Q: What surface of the target does the binder cover?

A: The target is a DUF3617 family protein from Hyphomicrobiales. The binder, a 93-residue minibinder, covers a patch of strands and loops where exposed hydrophobic groups lie among acidic side chains. The structures here are computed, and so is every rise or fall in binding, with no measurement to confirm them.

Q: These are the starting sequences.

Target: MVSAILATAEALPASAGQGRLPEALTGLWATEAASCAKPDNDDRVEITRDRIEFFAASCRIDALRQTKAGDYRMDETCEAEGEADAIAGRLIVKGRDRIEIRQGETRHALLRCPKPAAAARSNLQ

Starting binder: MEPNKDNPVELDASKYTLDELVEEGVKLFKKNAGKPLTVKFYIPPGDSIIYSHQVKAKVRKELAKRGYDASNIKIAHDVDKDGNRIAYIYRAQ

Predicted structure:
């Protein structure tokens, strides 16, 4: 049983790099800009420091290695409809607002969605 | 419910991106609305059953968006004699 270890691991410093993506990569991403404002769209990807949330699948980052600037290799556990599987993933930074996530032969070319700077506080925008 | 494996429509997932495979599945289920259908494909090397679950979920969502009944579309997995993983996305009889 390692659940207490996982809780303790979430308290680890962000600079450790193990299972934690840089804060700059967190947030909402999508395959095209038009999808960013559509919360039920299936091509949106939310990235946190230790998870990548795809449509219909959630992947936890169990280990992270940076092989060079902007190139991350990930050991992931992904879950869909009560089934879980381990997969090797890769995240490649293509620009300030562009990344590519690879899982096996599948590639997800993603654009950063704008932050909802004023939208959360006002419907007048 | 189990897939009818006798006459599947086989798609070659290696010839498509994930979204292209989804569109091929959508076309097949639209063409066969209200009828049993089994779509078979091999999970690409290095991918996992998460790939096939994403394909099924996207096919179901797109069919529902277009006004087709997608509530009875299911998934099953199998392994061939060489260890290659197979996905079936199907509407039961």
């Amino acid at each position: 049983m390692v659940s207490a270890i996982l809780a303790t691991a979430e308290a680890l410093p962000a600079s450790a790099g193990q299972g934690r993506l840089p804060e700059a990569l967190t947030g909402l991403w999508a395959t095209e800009a038009a999808s960013c404002a559509k919360p039920d769209n299936d091509d949106r990807v939310e990235i946190t420091r230790d998870r990548i949330e795809f449509f219909a699948a959630s992947c936890r980052i169990d280990a992270l290695r940076q092989t060079k600037a902007g190139d991350y290799r990930m050991d992931e556990t992904c879950e869909a409809e009560g089934e879980a599987d381990a997969i090797a993933g890769r995240l490649i930074v293509k620009g300030r607002d562009r990344i590519e996530i690879r899982q096996g032969e599948t590639r997800h070319a993603l654009l950063r969605c704008p932050k909802p700077a004023a939208a959360a506080r006002s419907n007048l925008q | 419910m189990e897939p009818n494996k006798d006459n599947p429509v086989e798609l070659d997932a290696s010839k498509y991106t994930l979204d292209e495979l989804v569109e091929e599945g959508v076309k097949l289920f639209k063409k066969n609305a209200g009828k049993p259908l089994t779509v078979k494909f091999y999970i690409p090397p290095g991918d996992s059953i998460i790939y096939s679950h994403q394909v099924k979920a996207k096919v179901r969502k797109e069919l529902a968006k277009r006004g087709y009944d997608a509530s009875n579309i299911k998934i099953a997995h199998d392994v061939d004699k060489d260890g290659n993983r197979i996905a079936y996305i199907y509407r039961a009889q």

How do they meet?

A: Mainly through the binder's second helix. Its Ile49, Ile50 and His53 lie against the target's strands between Cys78 and Asp85, while its Ala57, Lys58 and Lys61 gather around target Phe55. Each round mutates the working design, the best so far, and is compared with it.

Q: The first round is A57F. Binder Ala57 rests against target Phe55. What does a ring do there?

A: Computed binding goes down. The ring reaches target Phe55 and Ala56, but binder Lys58 loses its salt bridge and hydrogen bond to target Asp42. The extra bulk probably shifts the helix.

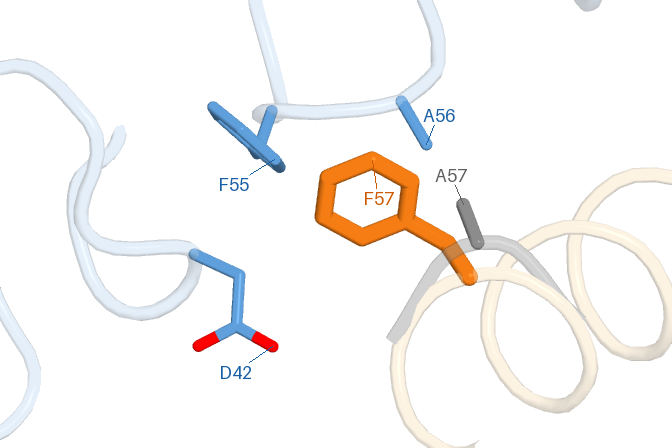
A57F is shown with the old side chain in gray, the new one in orange, and target Asp42, Phe55 and Ala56 in blue. Each close-up shows one of several predicted models, with close polar atoms joined by dashes; some don't hold up in repeat predictions, and the text doesn't count them.

Q: Next come S48R and K58L together. Binder Ser48 touches target Asp85, while binder Lys58 lies against target Phe55 and holds Asp42 by a salt bridge and a backbone hydrogen bond.

A: The pair is predicted to diminish binding sharply, and no reliable bound arrangement emerges. Leucine cannot make lysine's polar bonds, and arginine may crowd position 48, but the round cannot separate these effects.

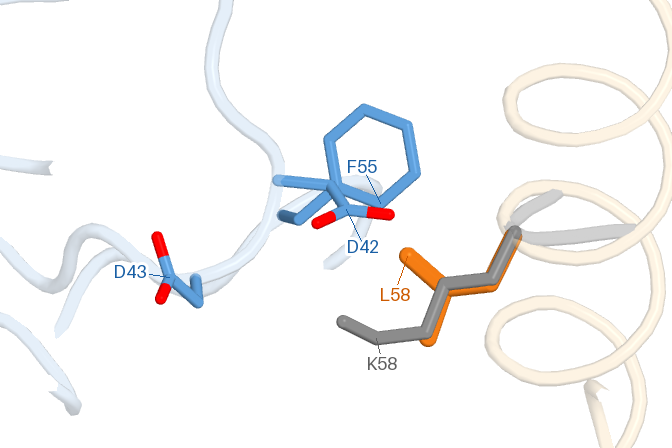
K58L is shown near target Asp42, Asp43 and Phe55, with the variant laid onto the earlier design's pose.

Q: What about P45E? Binder Pro45, in a loop, only grazes target Gly104 and Glu105.

A: Computed binding stays about level, and proline is kept. The glutamate merely brushes target Glu105, so this position seems peripheral.

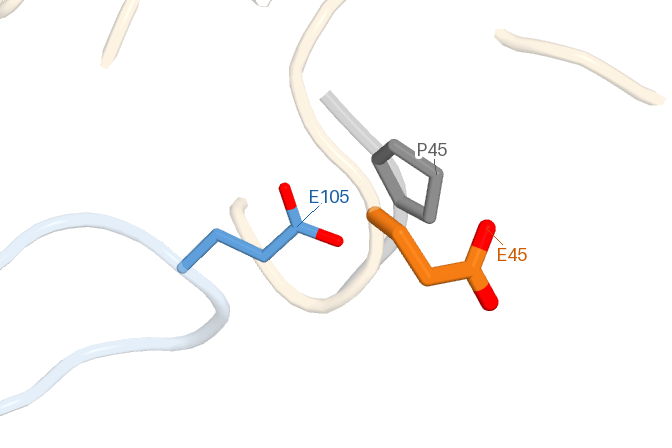
P45E is shown beside target Glu105.

Q: And H77F? His77, on the binder's second strand, has only faint contact with target Glu83.

A: It is predicted to diminish binding. Phenylalanine is just as loosely engaged, and binder His53 loses its hydrogen bond to target Glu81. A nonpolar ring may be a poor neighbor for this acidic edge.

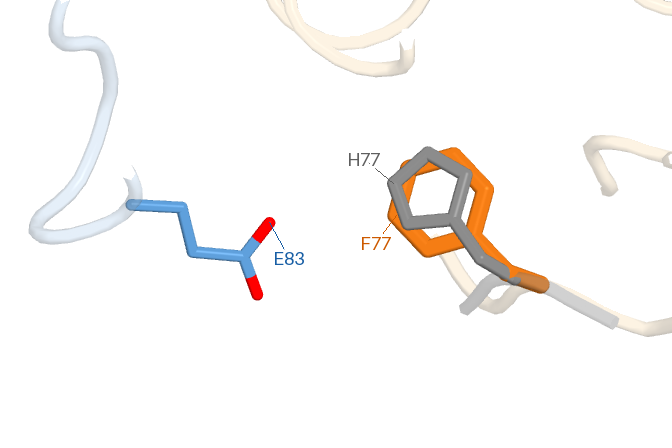
H77F is shown beside target Glu83.

Q: A57V puts a small branched side chain where the binder's alanine meets target Phe55. How does it fare?

A: Computed binding falls, and the binder's placement becomes uncertain. Taken with the phenylalanine result, this suggests little room beyond a methyl group. Valine also suits helices less well than alanine.

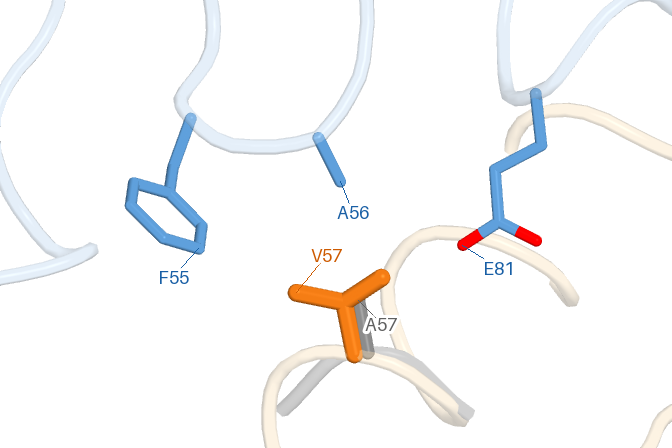
A57V is shown with target Phe55, Ala56 and Glu81.

Q: K58E reverses the charge of the binder lysine that pairs with target Asp42 and touches Phe55. What follows?

A: Computed binding goes down steeply, with no dependable pose to inspect. The likely cause is that a salt bridge gives way to repulsion from target Asp42 and Asp43.

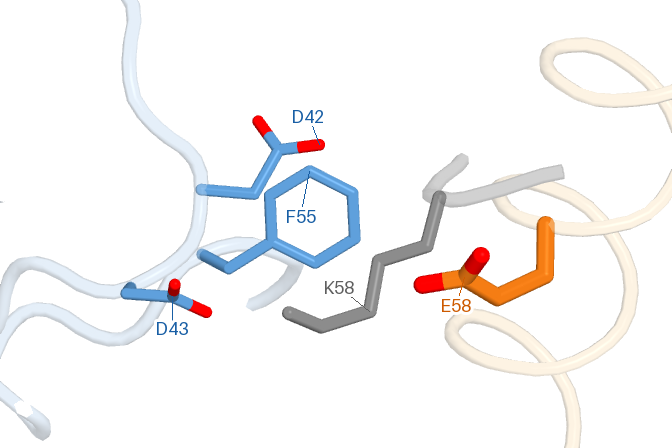
K58E is shown with target Asp42, Asp43 and Phe55.

Q: Binder Ile49 lies against two target acids, Glu83 and Asp85. What does I49R do?

A: The mutation is predicted to diminish binding. Arginine forms salt bridges with both acids, but binder His53 loses its hydrogen bond to target Glu81. Exposed salt bridges must compete with water, and these may not repay the loss of isoleucine's compact fit.

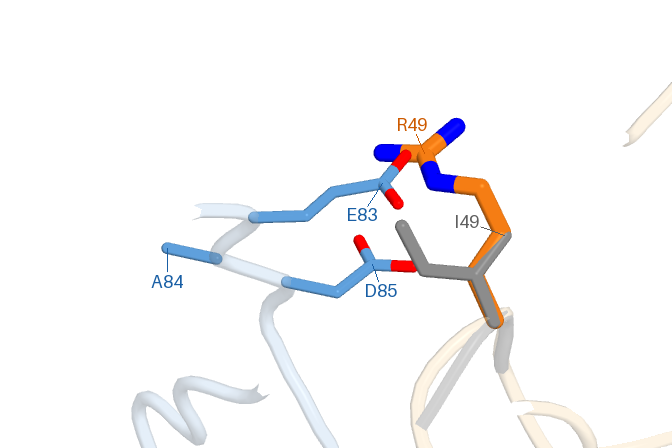
I49R is shown with target Glu83, Ala84 and Asp85.

Q: What about D19K? Asp19, on the binder's first helix, has no lasting contact with the target.

A: Computed binding goes up, and D19K enters the working design. Lysine makes no lasting contact either, so direct contacts do not explain the gain. A more positive binder may be drawn to the acidic surface from a distance.

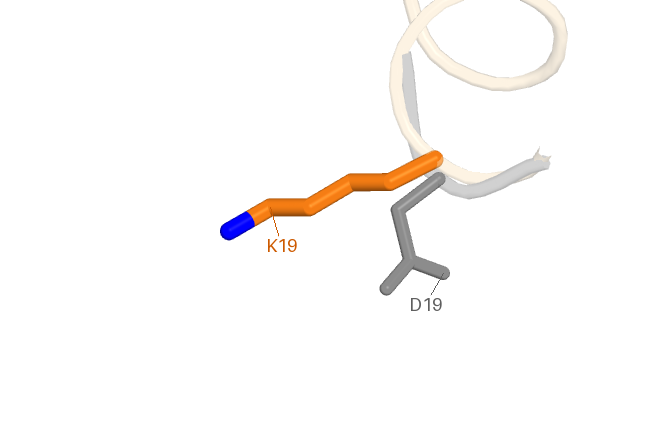
D19K is shown with no target residue close enough to be drawn.

Q: Now K61Q. Binder Lys61 hydrogen-bonds to the backbone of target Asp40 and leans on Asp42 and Phe55.

A: There is little change in computed binding, so lysine stays. Glutamine preserves the backbone bond and the Phe55 contact, which suggests those matter more here than charge.

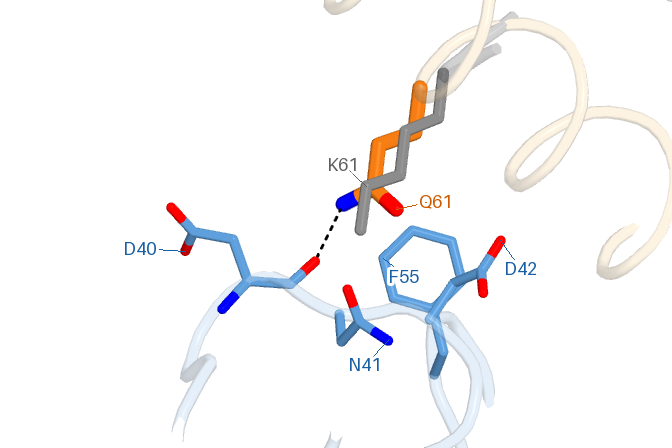
K61Q is shown with target Asp40, Asn41, Asp42 and Phe55.

Q: How about D47T? In the working design, the binder's loop residue Asp47 only skims target Ile87 and the stretch from Gln103 to Thr106.

A: This is predicted to boost binding and is carried forward. Threonine hydrogen-bonds to the backbone of target Gln103, while binder Ser48 gains a hydrogen bond to target Asp85 and contacts with Cys78 and Ile87. A small neutral residue probably lets the loop settle, and it removes a negative charge near target Glu105.

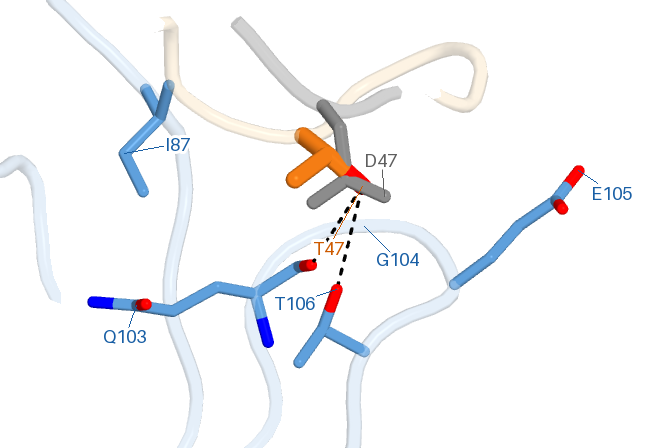
D47T is shown with target Ile87, Gln103, Gly104, Glu105 and Thr106.

Q: The next round is K58R. Binder Lys58 now forms salt bridges with target Asp42 and Asp43, alongside its backbone bond and Phe55 contact.

A: Computed binding holds roughly steady, and lysine remains. Arginine keeps the Asp43 bridge, the bond to the Asp42 backbone and the Phe55 contact, while binder Lys61 takes over the Asp42 bridge. Either long, positive side chain appears to serve.

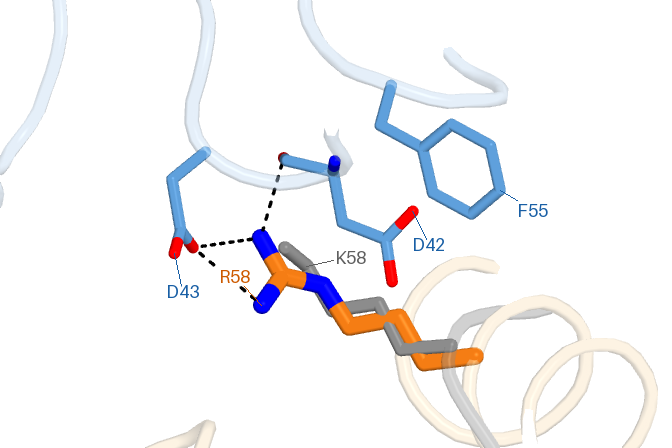
K58R is shown with target Asp42, Asp43 and Phe55.

Q: What happens with S48Y? Binder Ser48 sits against target Cys78 and Ile87 and hydrogen-bonds to Asp85.

A: Computed binding drops a long way. Tyrosine touches target Asp85 and Ile87 but gives up the hydrogen bond and the Cys78 contact, and binder Ile50 loses target Ala57 and Glu79. The ring is probably too large for serine's niche.

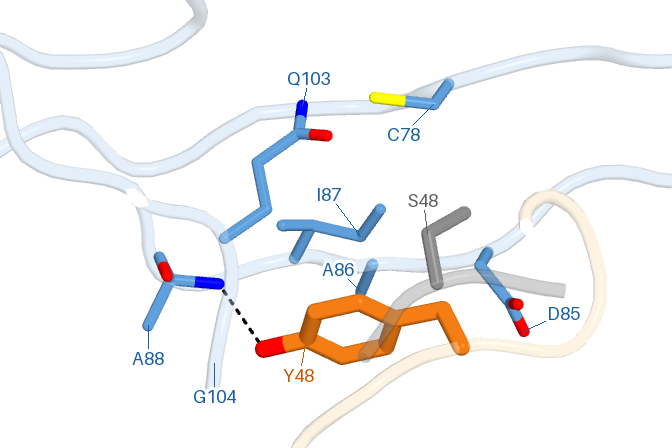
S48Y is shown with nearby target residues including Cys78, Asp85 and Ile87.

Q: Then Q54F. Binder Gln54, in the interface helix, makes only glancing contact with target Phe54, Phe55 and Ala57.

A: It is predicted to diminish binding greatly. The new ring meets target Phe54, Ala56, Thr106 and His108, but binder Ser48, Ile50 and His53 lose interactions with target Cys78, Ala80 and Glu81, respectively. A rigid ring may wedge the helix away from its other contacts.

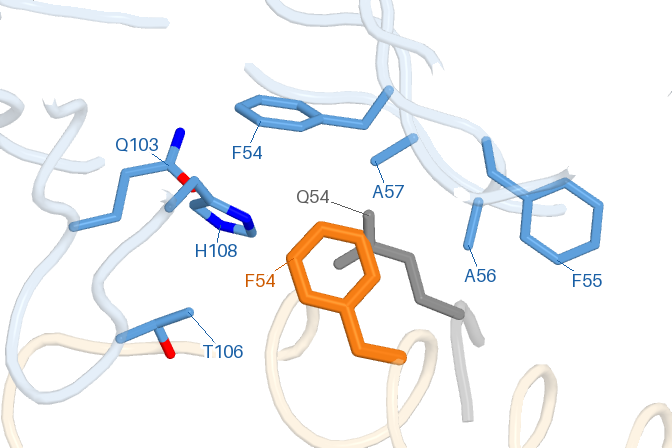
Q54F is shown with nearby target residues including Phe54, Ala56, Thr106 and His108.

Q: And K61W, replacing the binder lysine that bonds to the target's Asp40 backbone and lies along Asp42 and Phe55?

A: A large fall in computed binding follows. Tryptophan keeps those contacts and adds target Asn41, but binder Glu62 ends up near the like-charged target Asp42. Further away, binder Ile49 and His53 lose hydrogen bonds to target Asp85 and Glu81. Since glutamine is tolerated, bulk is a likelier cause than lost charge.

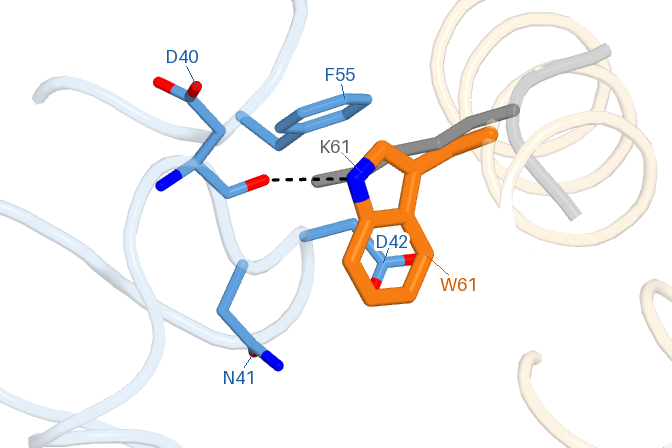
K61W is shown with target Asp40, Asn41, Asp42 and Phe55.

Q: T47Q lengthens the binder residue that hydrogen-bonds to the backbone of target Gln103. What is the result?

A: Computed binding goes down markedly. Glutamine retains that bond and adds one to target Thr106, yet binder Ser48 and Ile49 both lose their hydrogen bonds to target Asp85. The longer side chain seems to gain its contacts by displacing its neighbors.

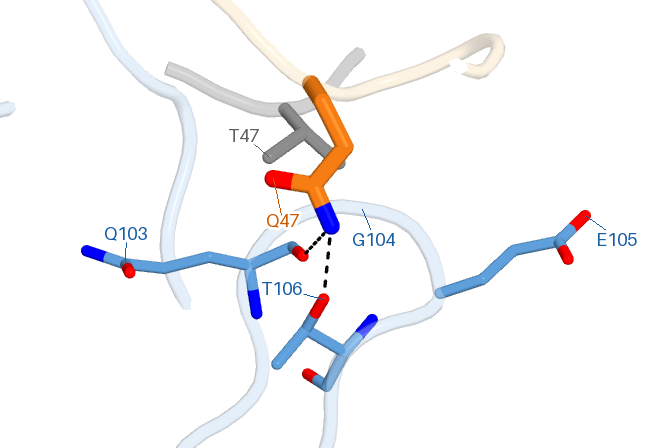
T47Q is shown with target Gln103, Gly104, Glu105 and Thr106.

Q: Now I49W with K61R. Binder Ile49 covers target Glu83, Ala84 and Asp85, bonding to Asp85 through its own backbone. Binder Lys61 touches target Asp40, Asp42 and Phe55.

A: Together they are predicted to diminish binding severely. Tryptophan touches only target Asp85 and arginine only Asp42, and both positions lose their hydrogen bonds. Either larger side chain could be spoiling the fit.

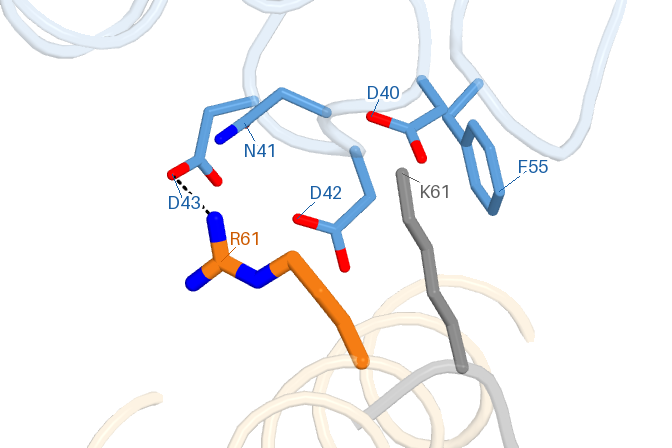
K61R is shown with target Asp40, Asn41, Asp42, Asp43 and Phe55.

Q: What about Q54M with E62R? Binder Gln54 lightly brushes target Phe54, Phe55 and Ala57, and Glu62, further along the helix, has no persistent partner.

A: Computed binding rises, and both mutations join the working design. Methionine settles against target Phe54 and Ala57, perhaps flexing into a space that phenylalanine cannot fit. Arginine forms salt bridges with target Asp42 and Asp43. Both are plausible contributors, but neither is tried alone.

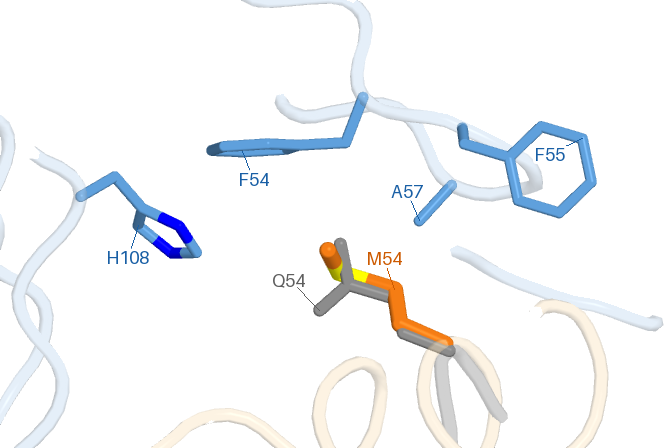
Q54M is shown with target Phe54, Phe55, Ala57 and His108.

Q: Next are Y51R and H77N. Binder Tyr51 rests on target Thr106, and binder His77 now hydrogen-bonds to target Glu83.

A: The combination is predicted to diminish binding. Arginine touches and hydrogen-bonds to target Thr106, and asparagine keeps the Glu83 bond. However, binder Thr47, Ser48 and Ile49 lose interactions with target Thr106, Cys78 and Ala84, respectively. That region may loosen, though neither mutation can be singled out.

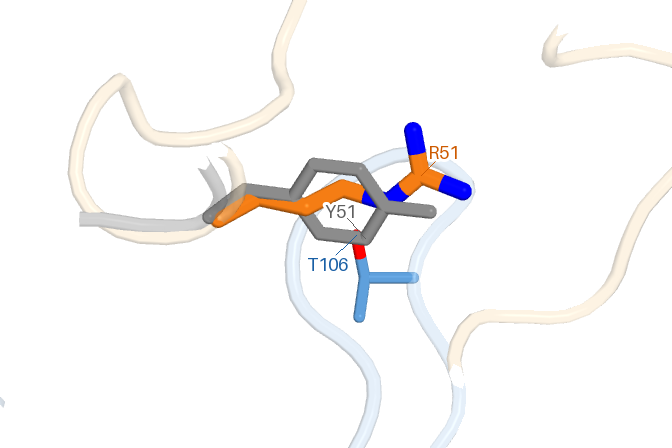
Y51R is shown beside target Thr106.

Q: Which design comes out best overall?

A: The one carrying D19K, D47T, Q54M and E62R. Its computed binding is far above the starting design's, and its interface is modelled with confidence.

Final binder: MEPNKDNPVELDASKYTLKELVEEGVKLFKKNAGKPLTVKFYIPPGTSIIYSHMVKAKVRKRLAKRGYDASNIKIAHDVDKDGNRIAYIYRAQ

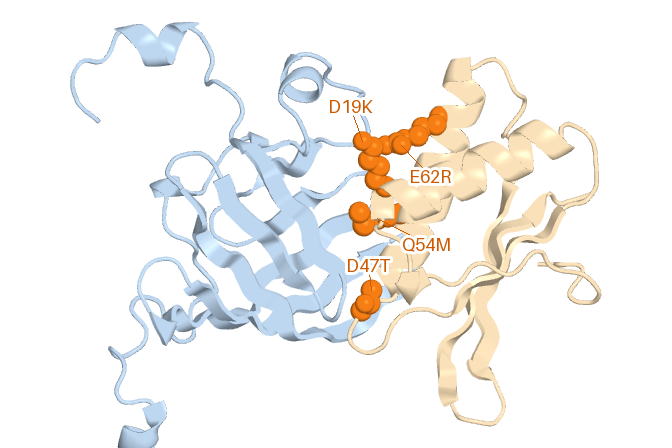
The final complex is shown with the target in pale blue, the binder in pale orange, and the side chains that differ from the start as orange spheres.

Q: So what does this target want from a binder?

A: The predictions favor a closely seated helix with a hydrophobic center. Binder Ile50 and Met54 cover target Phe54 and Ala57, with Ile50 also reaching Cys78 through Ala80. Binder position 57 is best left as alanine against target Phe55, and position 49 as isoleucine against target Glu83 through Asp85.

In the preceding loop they favor small hydroxyl-bearing residues. Binder Thr47 bonds to target Thr106 in the final model, beside the Tyr51 contact, and binder Ser48 bonds to target Asp85.

Around the rim they favor positive charges and hydrogen-bond donors. Binder lysine or arginine at 58 and arginine at 62 face target Asp42 and Asp43, while lysine or glutamine at 61 reaches the target's Asp40 backbone. Binder His53, Lys56, His77 and Arg85 engage the target's Glu81, Glu83 and Asp85, and lysine is preferred to aspartate at binder position 19 even without contact.

They disfavor an acid at binder position 58, a long side chain at 47, arginine at 49, phenylalanine at 77, and aromatic bulk at 48, 54, 57 or 61. On this surface, a new contact is often not worth the neighboring ones it disturbs.